# Side-chain substitutions in a minibinder against a Streptomyces DUF1877 protein

The target is a DUF1877 domain-containing protein from Streptomyces.

Target sequence: MGMSVTKWRLTEDEFIRGIDFLESRFEEAQGEEDWGEETNFSNFCEIGELWDLVSVAISGVPIPAQGVGSLVVLGGDMLGEVGEPGELITVLTRQEVAEAAHFLRDLSIDSIVSTCEQLSTLPDFVISEVRQKLEDLQYFYALAAQEGHLMVTRVYGP

Starting minibinder: FEELLARARSHLAELRRMLEQAEEAARRGPTEEHERERSRVRILVGFLEKWIPYAEEHGSVSILNALIFLFNNFQEARARR

Here is the predicted structure of the unmutated complex.
Amino acid sequence: MGMSVTKWRLTEDEFIRGIDFLESRFEEAQGEEDWGEETNFSNFCEIGELWDLVSVAISGVPIPAQGVGSLVVLGGDMLGEVGEPGELITVLTRQEVAEAAHFLRDLSIDSIVSTCEQLSTLPDFVISEVRQKLEDLQYFYALAAQEGHLMVTRVYGP
Amino acid sequence: FEELLARARSHLAELRRMLEQAEEAARRGPTEEHERERSRVRILVGFLEKWIPYAEEHGSVSILNALIFLFNNFQEARARR
């Protein structure tokens, strides 16, 4: 319903060639199609509409003011050549991915979730979903850093 | 909330002026660099045009913060150019 965030991890070679491919994918996948085989779910991390709660959980603000934490959810340089109207795509370099992965590795997700439970009126199932997204991101960035991948972020919505 | 909304609207106005300048530059000398800049500004204009009304309708501070953050990232990248 609202603004959503998706992350993709790519090799540098895929990124260079994938700009044209990415435009084709946007045309094929726009609207309702759910093509898991093409995208391979291991290269893909869906944060969805929880992006703001995840950002707050990490930093205490929806968008971290600065530092490595600002890279995790919406960080990176804007790609001006790719995107549908009303969408935005950013890219993190391999080094930025490694820095973000290191930051996430040092997070205590249990402590963050406990803090969210104490300071928010959110339903338990929402907090559980935030925990899941934090664990997903921690794993995804670690895998991307291990493989030397770039990270592409797509911001989209209805 | 009101301050963030006004700031996002000011950024959109600035981007619209930048788009006019980028379009004029591309007309005078259609180079790859000019076309890329026009595309970047056009995309960001469209992004703010979609999401500012949505944020206003739903009272979303989070979306306004994201718009301001992304605008600042765009300006920083442009300055490095």

Every structure and every effect on binding described here comes from computation rather than experiment.

## Helices 2 and 3 beside the target's loops

When N73S is introduced, the predicted complex is about as tight as before. Asn73, in binder helix 3, only grazes target Leu74 and Gly76, and the shorter serine makes no lasting contact. Little appears to be at stake, and the starting design remains the running best.

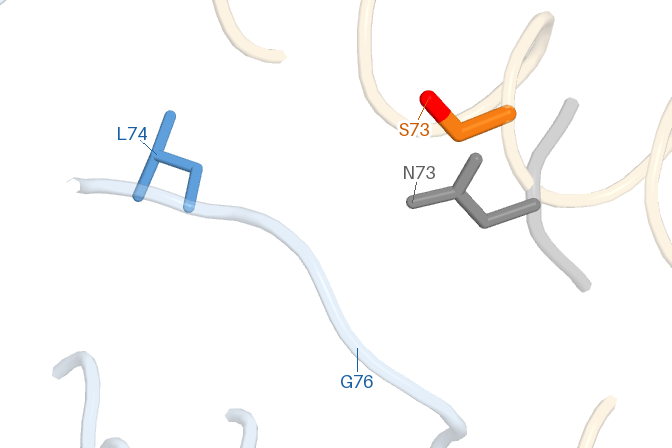
N73S beside target Leu74 and Gly76, with the old side chain gray, the new one orange and target residues blue. These views use one predicted model apiece and draw its polar contacts as dashes; the text goes by what most predictions agree on, which may be fewer bonds.

The variant combining R42K and I43A, both in helix 2, is predicted to bind more tightly and becomes the running best. Lys42 rests against target Glu81, where Arg42 had no stable partner. Ile43 lay on target Met78 and Gly80, whereas Ala43 lies on Gly80 and Glu81. Binder Arg38 and Arg81 gain salt bridges to target Glu81 and Asp77 respectively, and binder Leu44 reaches target Leu88. A smaller side chain may let the helix settle against this loop, although neither substitution is tested alone.

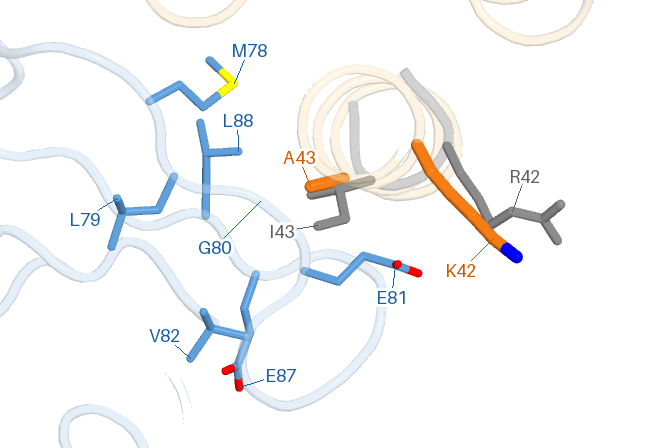
R42K and I43A near target Met78, Gly80 and Glu81.

In the W51F variant, predicted recognition of the target matches that of the running best. Binder Trp51, in helix 2, touches target Gly2, Met3, Tyr156 and Gly157 and hydrogen-bonds to the Gly86 backbone. Phenylalanine cannot form that bond and leaves Gly2, but it keeps the other contacts and adds target Pro158. Aromatic packing seems sufficient here, and Trp51 stays.

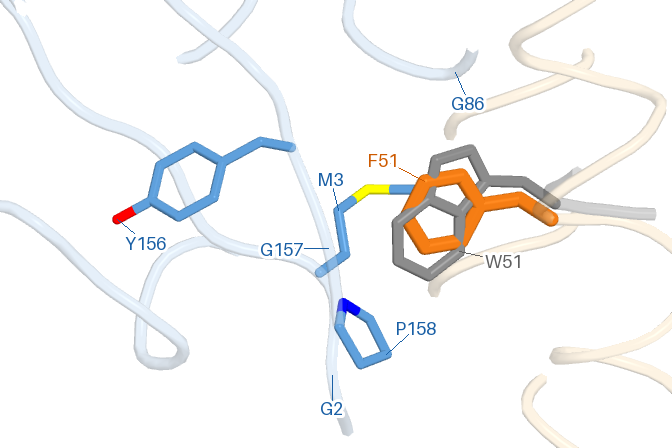
W51F among target Gly2, Met3, Gly86 and Tyr156 to Pro158.

Taken together, H34R and K42R appear neutral for computed binding and are not retained. Position 34 in helix 2 has no persistent target contact with either side chain. Arg42 lies against target Glu81 as lysine did, while binder Arg38 loses its salt bridge to that residue. Either basic residue seems acceptable at 42, which hints that the earlier gain owes more to Ala43.

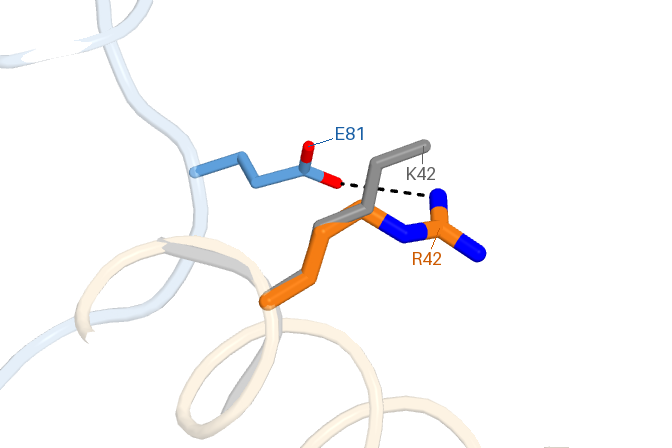
K42R next to target Glu81.

With N73S tried again, now alongside Lys42 and Ala43, predicted affinity rises, and this variant becomes the running best. Asn73 brushes target Leu74, Gly75 and Gly76, and Ser73 brushes only Gly76. These faint contacts do not explain the gain, but the two results suggest that a substitution's effect can depend on its background.

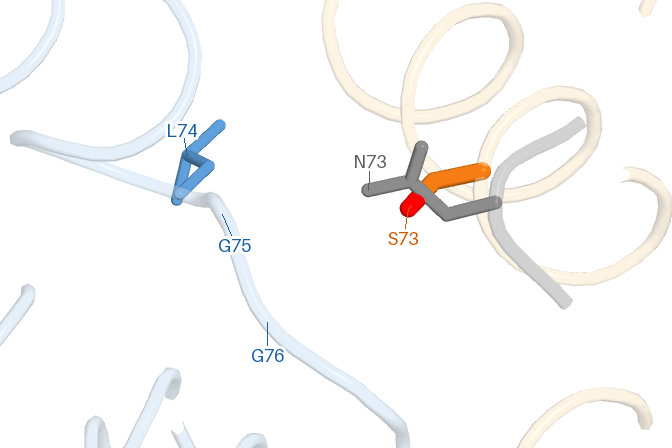
N73S beside target Leu74, Gly75 and Gly76.

## Contacts around target Asp52, Met78 and Gly86

The calculations indicate that S62P with N65Q, both in helix 3, disfavors complex formation. Binder Ser62 sits against target Trp51 and Asp52 and hydrogen-bonds to Asp52. Proline keeps the packing but has no donor for that bond. Gln65 retains the contact of Asn65 with target Ile63 and adds target Pro62. The missing hydrogen bond is a plausible cause, though the effects cannot be separated, and the pair is dropped.

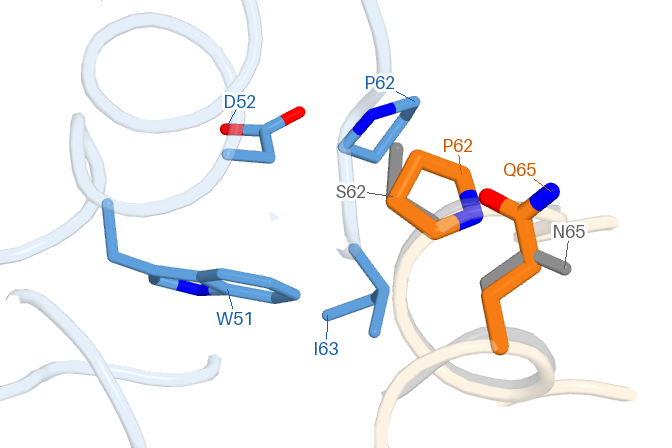
S62P and N65Q with target Trp51, Asp52, Pro62 and Ile63.

When L44K is introduced, the modelled complex is far weaker. Leu44, in helix 2, spans target Met78 and the strand residue Leu88. Lysine reaches only Met78, and binder Leu70 loses its own contact with that methionine. Placing a charge in this hydrophobic cluster is probably costly, and a new salt bridge between binder Lys42 and target Glu81 does not compensate. Leu44 stays.

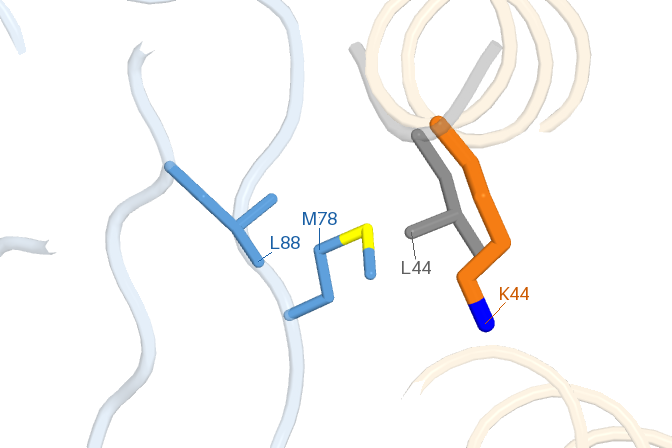
L44K beside target Met78 and Leu88.

The variant carrying K50Q and S62N is predicted to bind more loosely and is set aside. Lys50, in helix 2, hydrogen-bonds to the backbone of target Gly157 and Pro158, whereas glutamine keeps only the packing on Gly86. Asn62 preserves the hydrogen bond to target Asp52 but shifts from target Trp51 to Pro62. A long, positive side chain may suit the end of the target chain, although either substitution could be responsible.

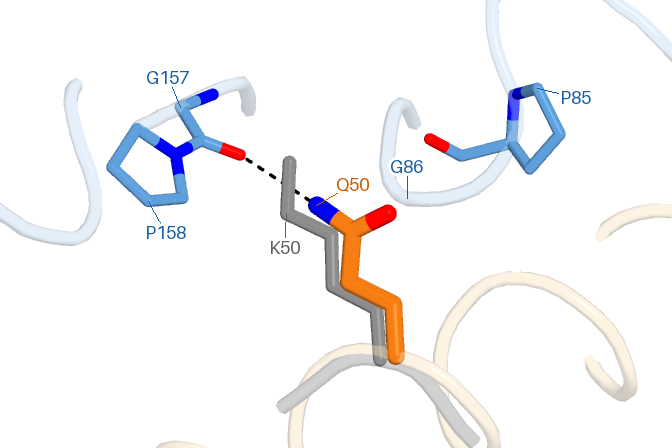
K50Q near target Gly86, Gly157 and Pro158.

In the variant with F47W and Y54T, both in helix 2, predicted recognition is poorer than in the running best, so neither is kept. Phe47 nestles among target Met3, Gly86, Glu87, Leu88 and Val155. Tryptophan retains these and adds Tyr156, yet binder Leu44 loses Met78 and Leu88, and binder Lys50 loses its bond to Gly157. Thr54 scarcely reaches target Met1, giving up the hydrogen bond of Tyr54 to that backbone and its packing on Gly2. The larger ring may displace its neighbors, or the loss of tyrosine may dominate.

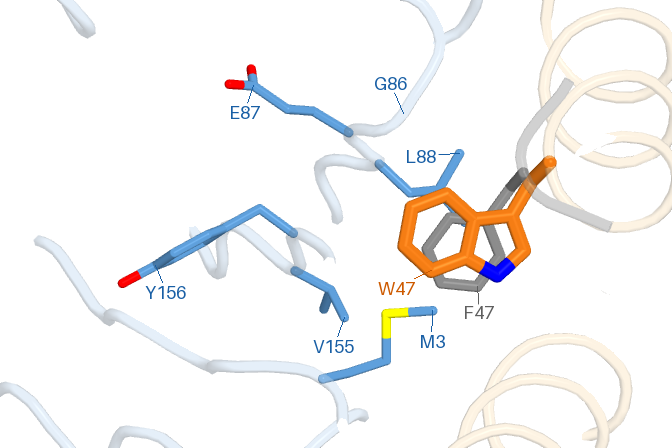
F47W among target Met3, Gly86, Glu87, Leu88, Val155 and Tyr156.

On its own, G46E appears to leave computed binding about the same and is not adopted. Gly46, in helix 2, makes only glancing contact with target Gly86. Glutamate lies against target Pro85 but brings its negative charge near Glu81, so the added packing and the repulsion may cancel.

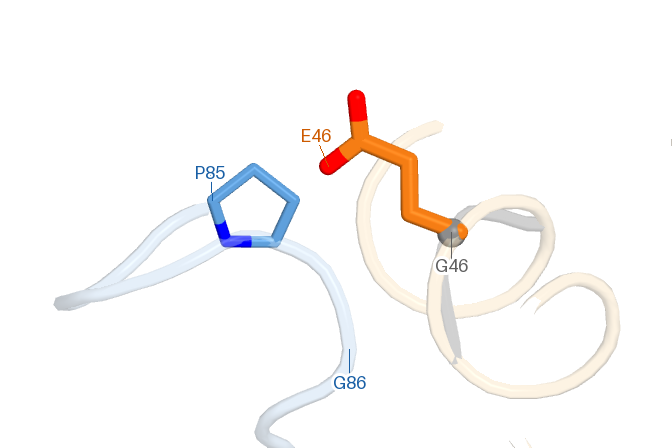
G46E beside target Pro85 and Gly86.

With L44F and F47L together, predicted affinity falls sharply, and both are rejected. Phe44 touches target Met78 but not Leu88. Leu47 retains target Gly86 and Leu88 but loses Met3, Glu87 and Val155. The swap preserves the binder's composition, which suggests that hydrophobicity is not enough: each shape must suit its site.

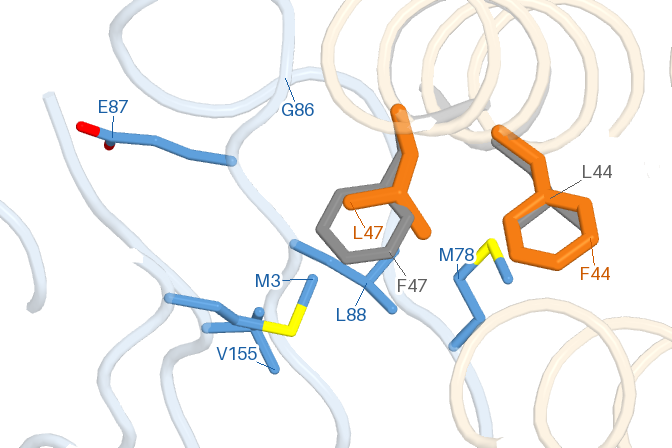
L44F and F47L with target Met3, Met78, Leu88 and Val155.

## The helix 3 flank and the helix 2 face

The calculations indicate that F69W disfavors complex formation, so Phe69 stays. This helix 3 residue rests on target Ser70 and Leu74. Tryptophan keeps both and adds target Pro64, but binder Leu44 loses target Leu88. The bulkier ring may shift the binder enough to loosen packing elsewhere.

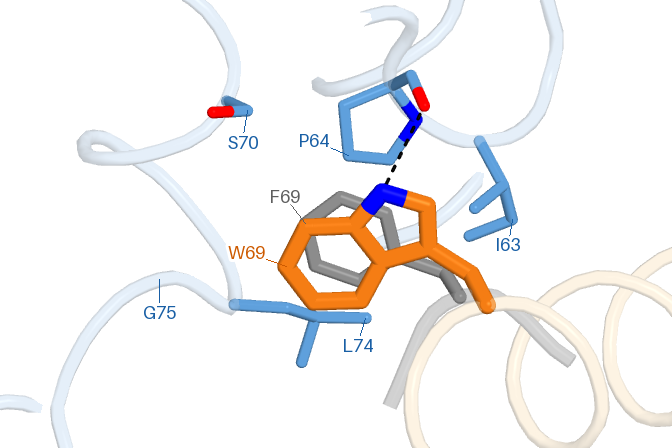
F69W against target Pro64, Ser70 and Leu74.

When A43I and N65F are introduced, the predicted complex is much weaker, and neither is carried forward. Ile43 adds target Met78 to the Gly80 and Glu81 contacts of alanine, and Phe65 adds target Pro62 to Ile63. Meanwhile binder Lys42, Leu44 and Leu70 lose target Glu81, Leu88 and Met78 respectively. The Leu44 contact with Leu88 is also absent from the starting design, which has Ile43, so isoleucine may hold the helix away from the target. Phe65 could contribute as well.

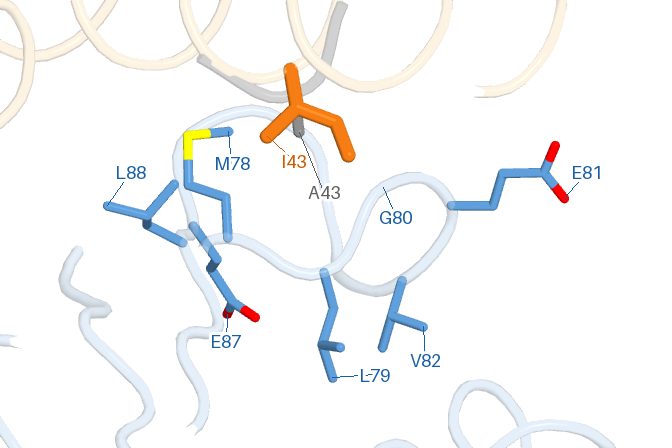
A43I near target Met78, Gly80, Glu81 and Leu88.

The variant with F47Y and W51P is predicted to bind far more loosely and is discarded. The model cannot place it reliably on the target, so no new contacts can be described. Tyrosine adds a hydroxyl to the ring that lay against target Met3, Leu88 and Val155. Proline removes the aromatic side chain beside target Met3 and Gly157 and may distort helix 2. Either could account for the result.

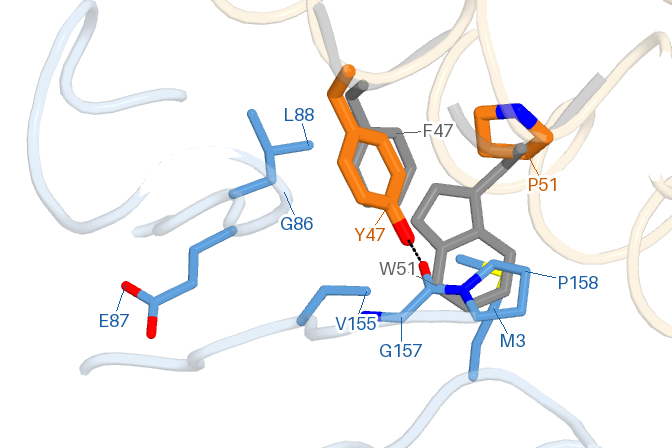
F47Y and W51P with target Met3, Gly86, Leu88, Val155 and Gly157.

In the A77R variant, predicted recognition improves, making it the running best. Binder Ala77, in helix 3, hardly reaches target Asp77. Arginine lies along target Gly76 and Asp77, hydrogen-bonds to the Gly76 backbone and forms a salt bridge with Glu96 on a target helix. Its length and positive charge appear well matched to this acidic patch.

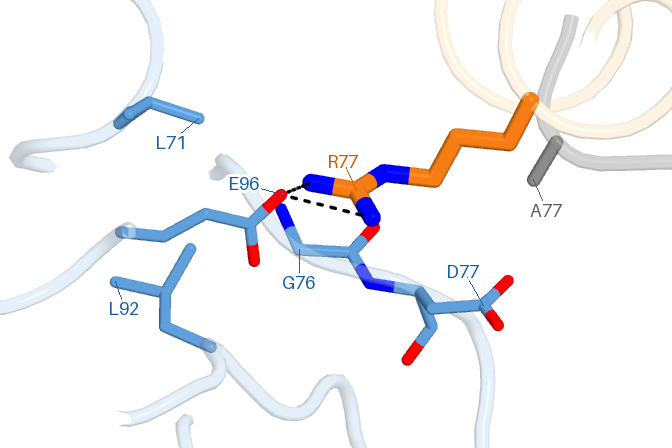
A77R with target Gly76, Asp77 and Glu96.

Taken alone, F69M appears to disfavor computed binding strongly and is not kept. In the running best, Phe69 covers target Pro64, Ser70 and Leu74. Methionine loses Ser70, and binder Asn65 loses target Pro62. Since tryptophan also fares worse, the site seems to prefer the size and flat shape of a phenyl ring.

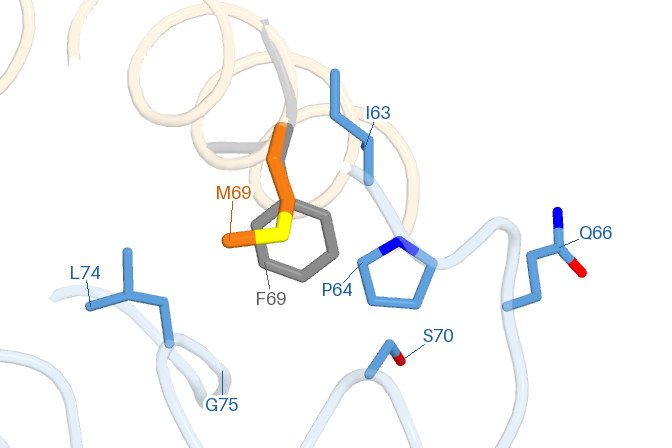
F69M against target Pro64, Ser70 and Leu74.

With R36K, predicted affinity is essentially flat, and Arg36 remains. Neither side chain at this helix 2 position contacts the target consistently, and the charge is conserved.

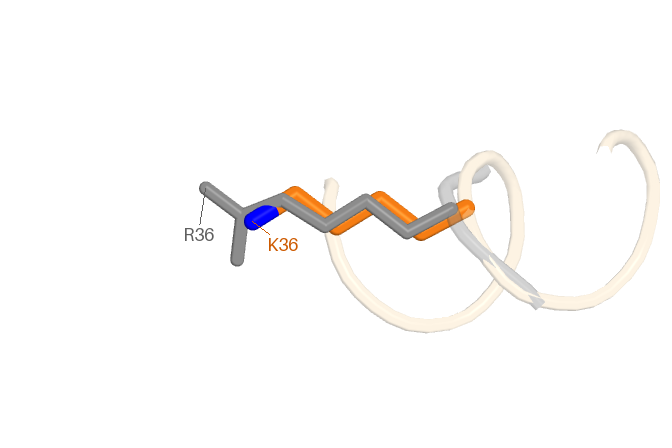
R36K, with no target residue close enough to be drawn.

## The interface as a whole

The best design carries R42K, I43A, N73S and A77R. It is predicted to bind far better than the starting design, and its interface is modelled with confidence.

Final sequence: FEELLARARSHLAELRRMLEQAEEAARRGPTEEHERERSRVKALVGFLEKWIPYAEEHGSVSILNALIFLFNSFQERRARR

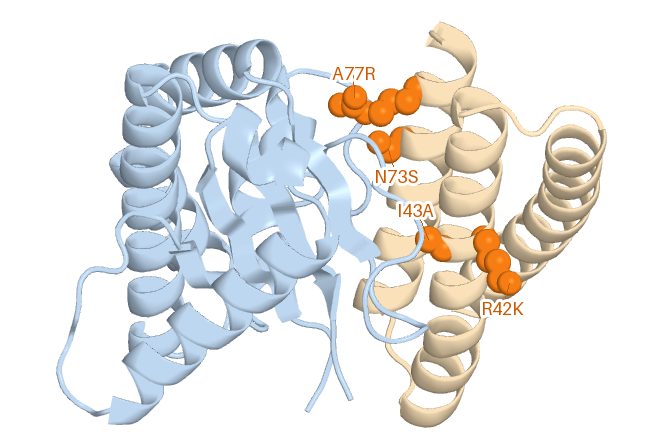
The final complex, with the target pale blue, the binder pale orange and side chains that differ from the start shown as orange spheres.

The predictions favor a closely fitted hydrophobic center. Binder Leu44 and Leu70 cover target Met78 and Leu88, Phe47 lies among target Met3, Leu88 and Val155, and Phe69 covers target Pro64, Ser70 and Leu74. Tryptophan or phenylalanine serves at binder position 51. Small residues are favored at 43 and 73, though the evidence for Ala43 comes from paired substitutions and the benefit of Ser73 appears in only one background.

Around this center, the models favor positive side chains facing acidic ones: binder Arg77 at target Glu96, Arg38 and Lys42 near target Glu81, and Arg40 and Arg81 at target Asp77. Binder Lys50, Tyr54 and Ser62 supply hydrogen bonds to the target's two termini and Asp52 and seem worth keeping, although each is changed only as part of a pair. Binder positions 34, 36 and 46 tolerate the replacements tried.

The predictions argue against lysine at 44 and against tryptophan or methionine at 69. Less directly, they disfavor bulk at 43 or 44, replacement of Phe47, and proline at 51 or 62. Extra contacts from a larger side chain are not expected to help when the hydrophobic center loses its fit.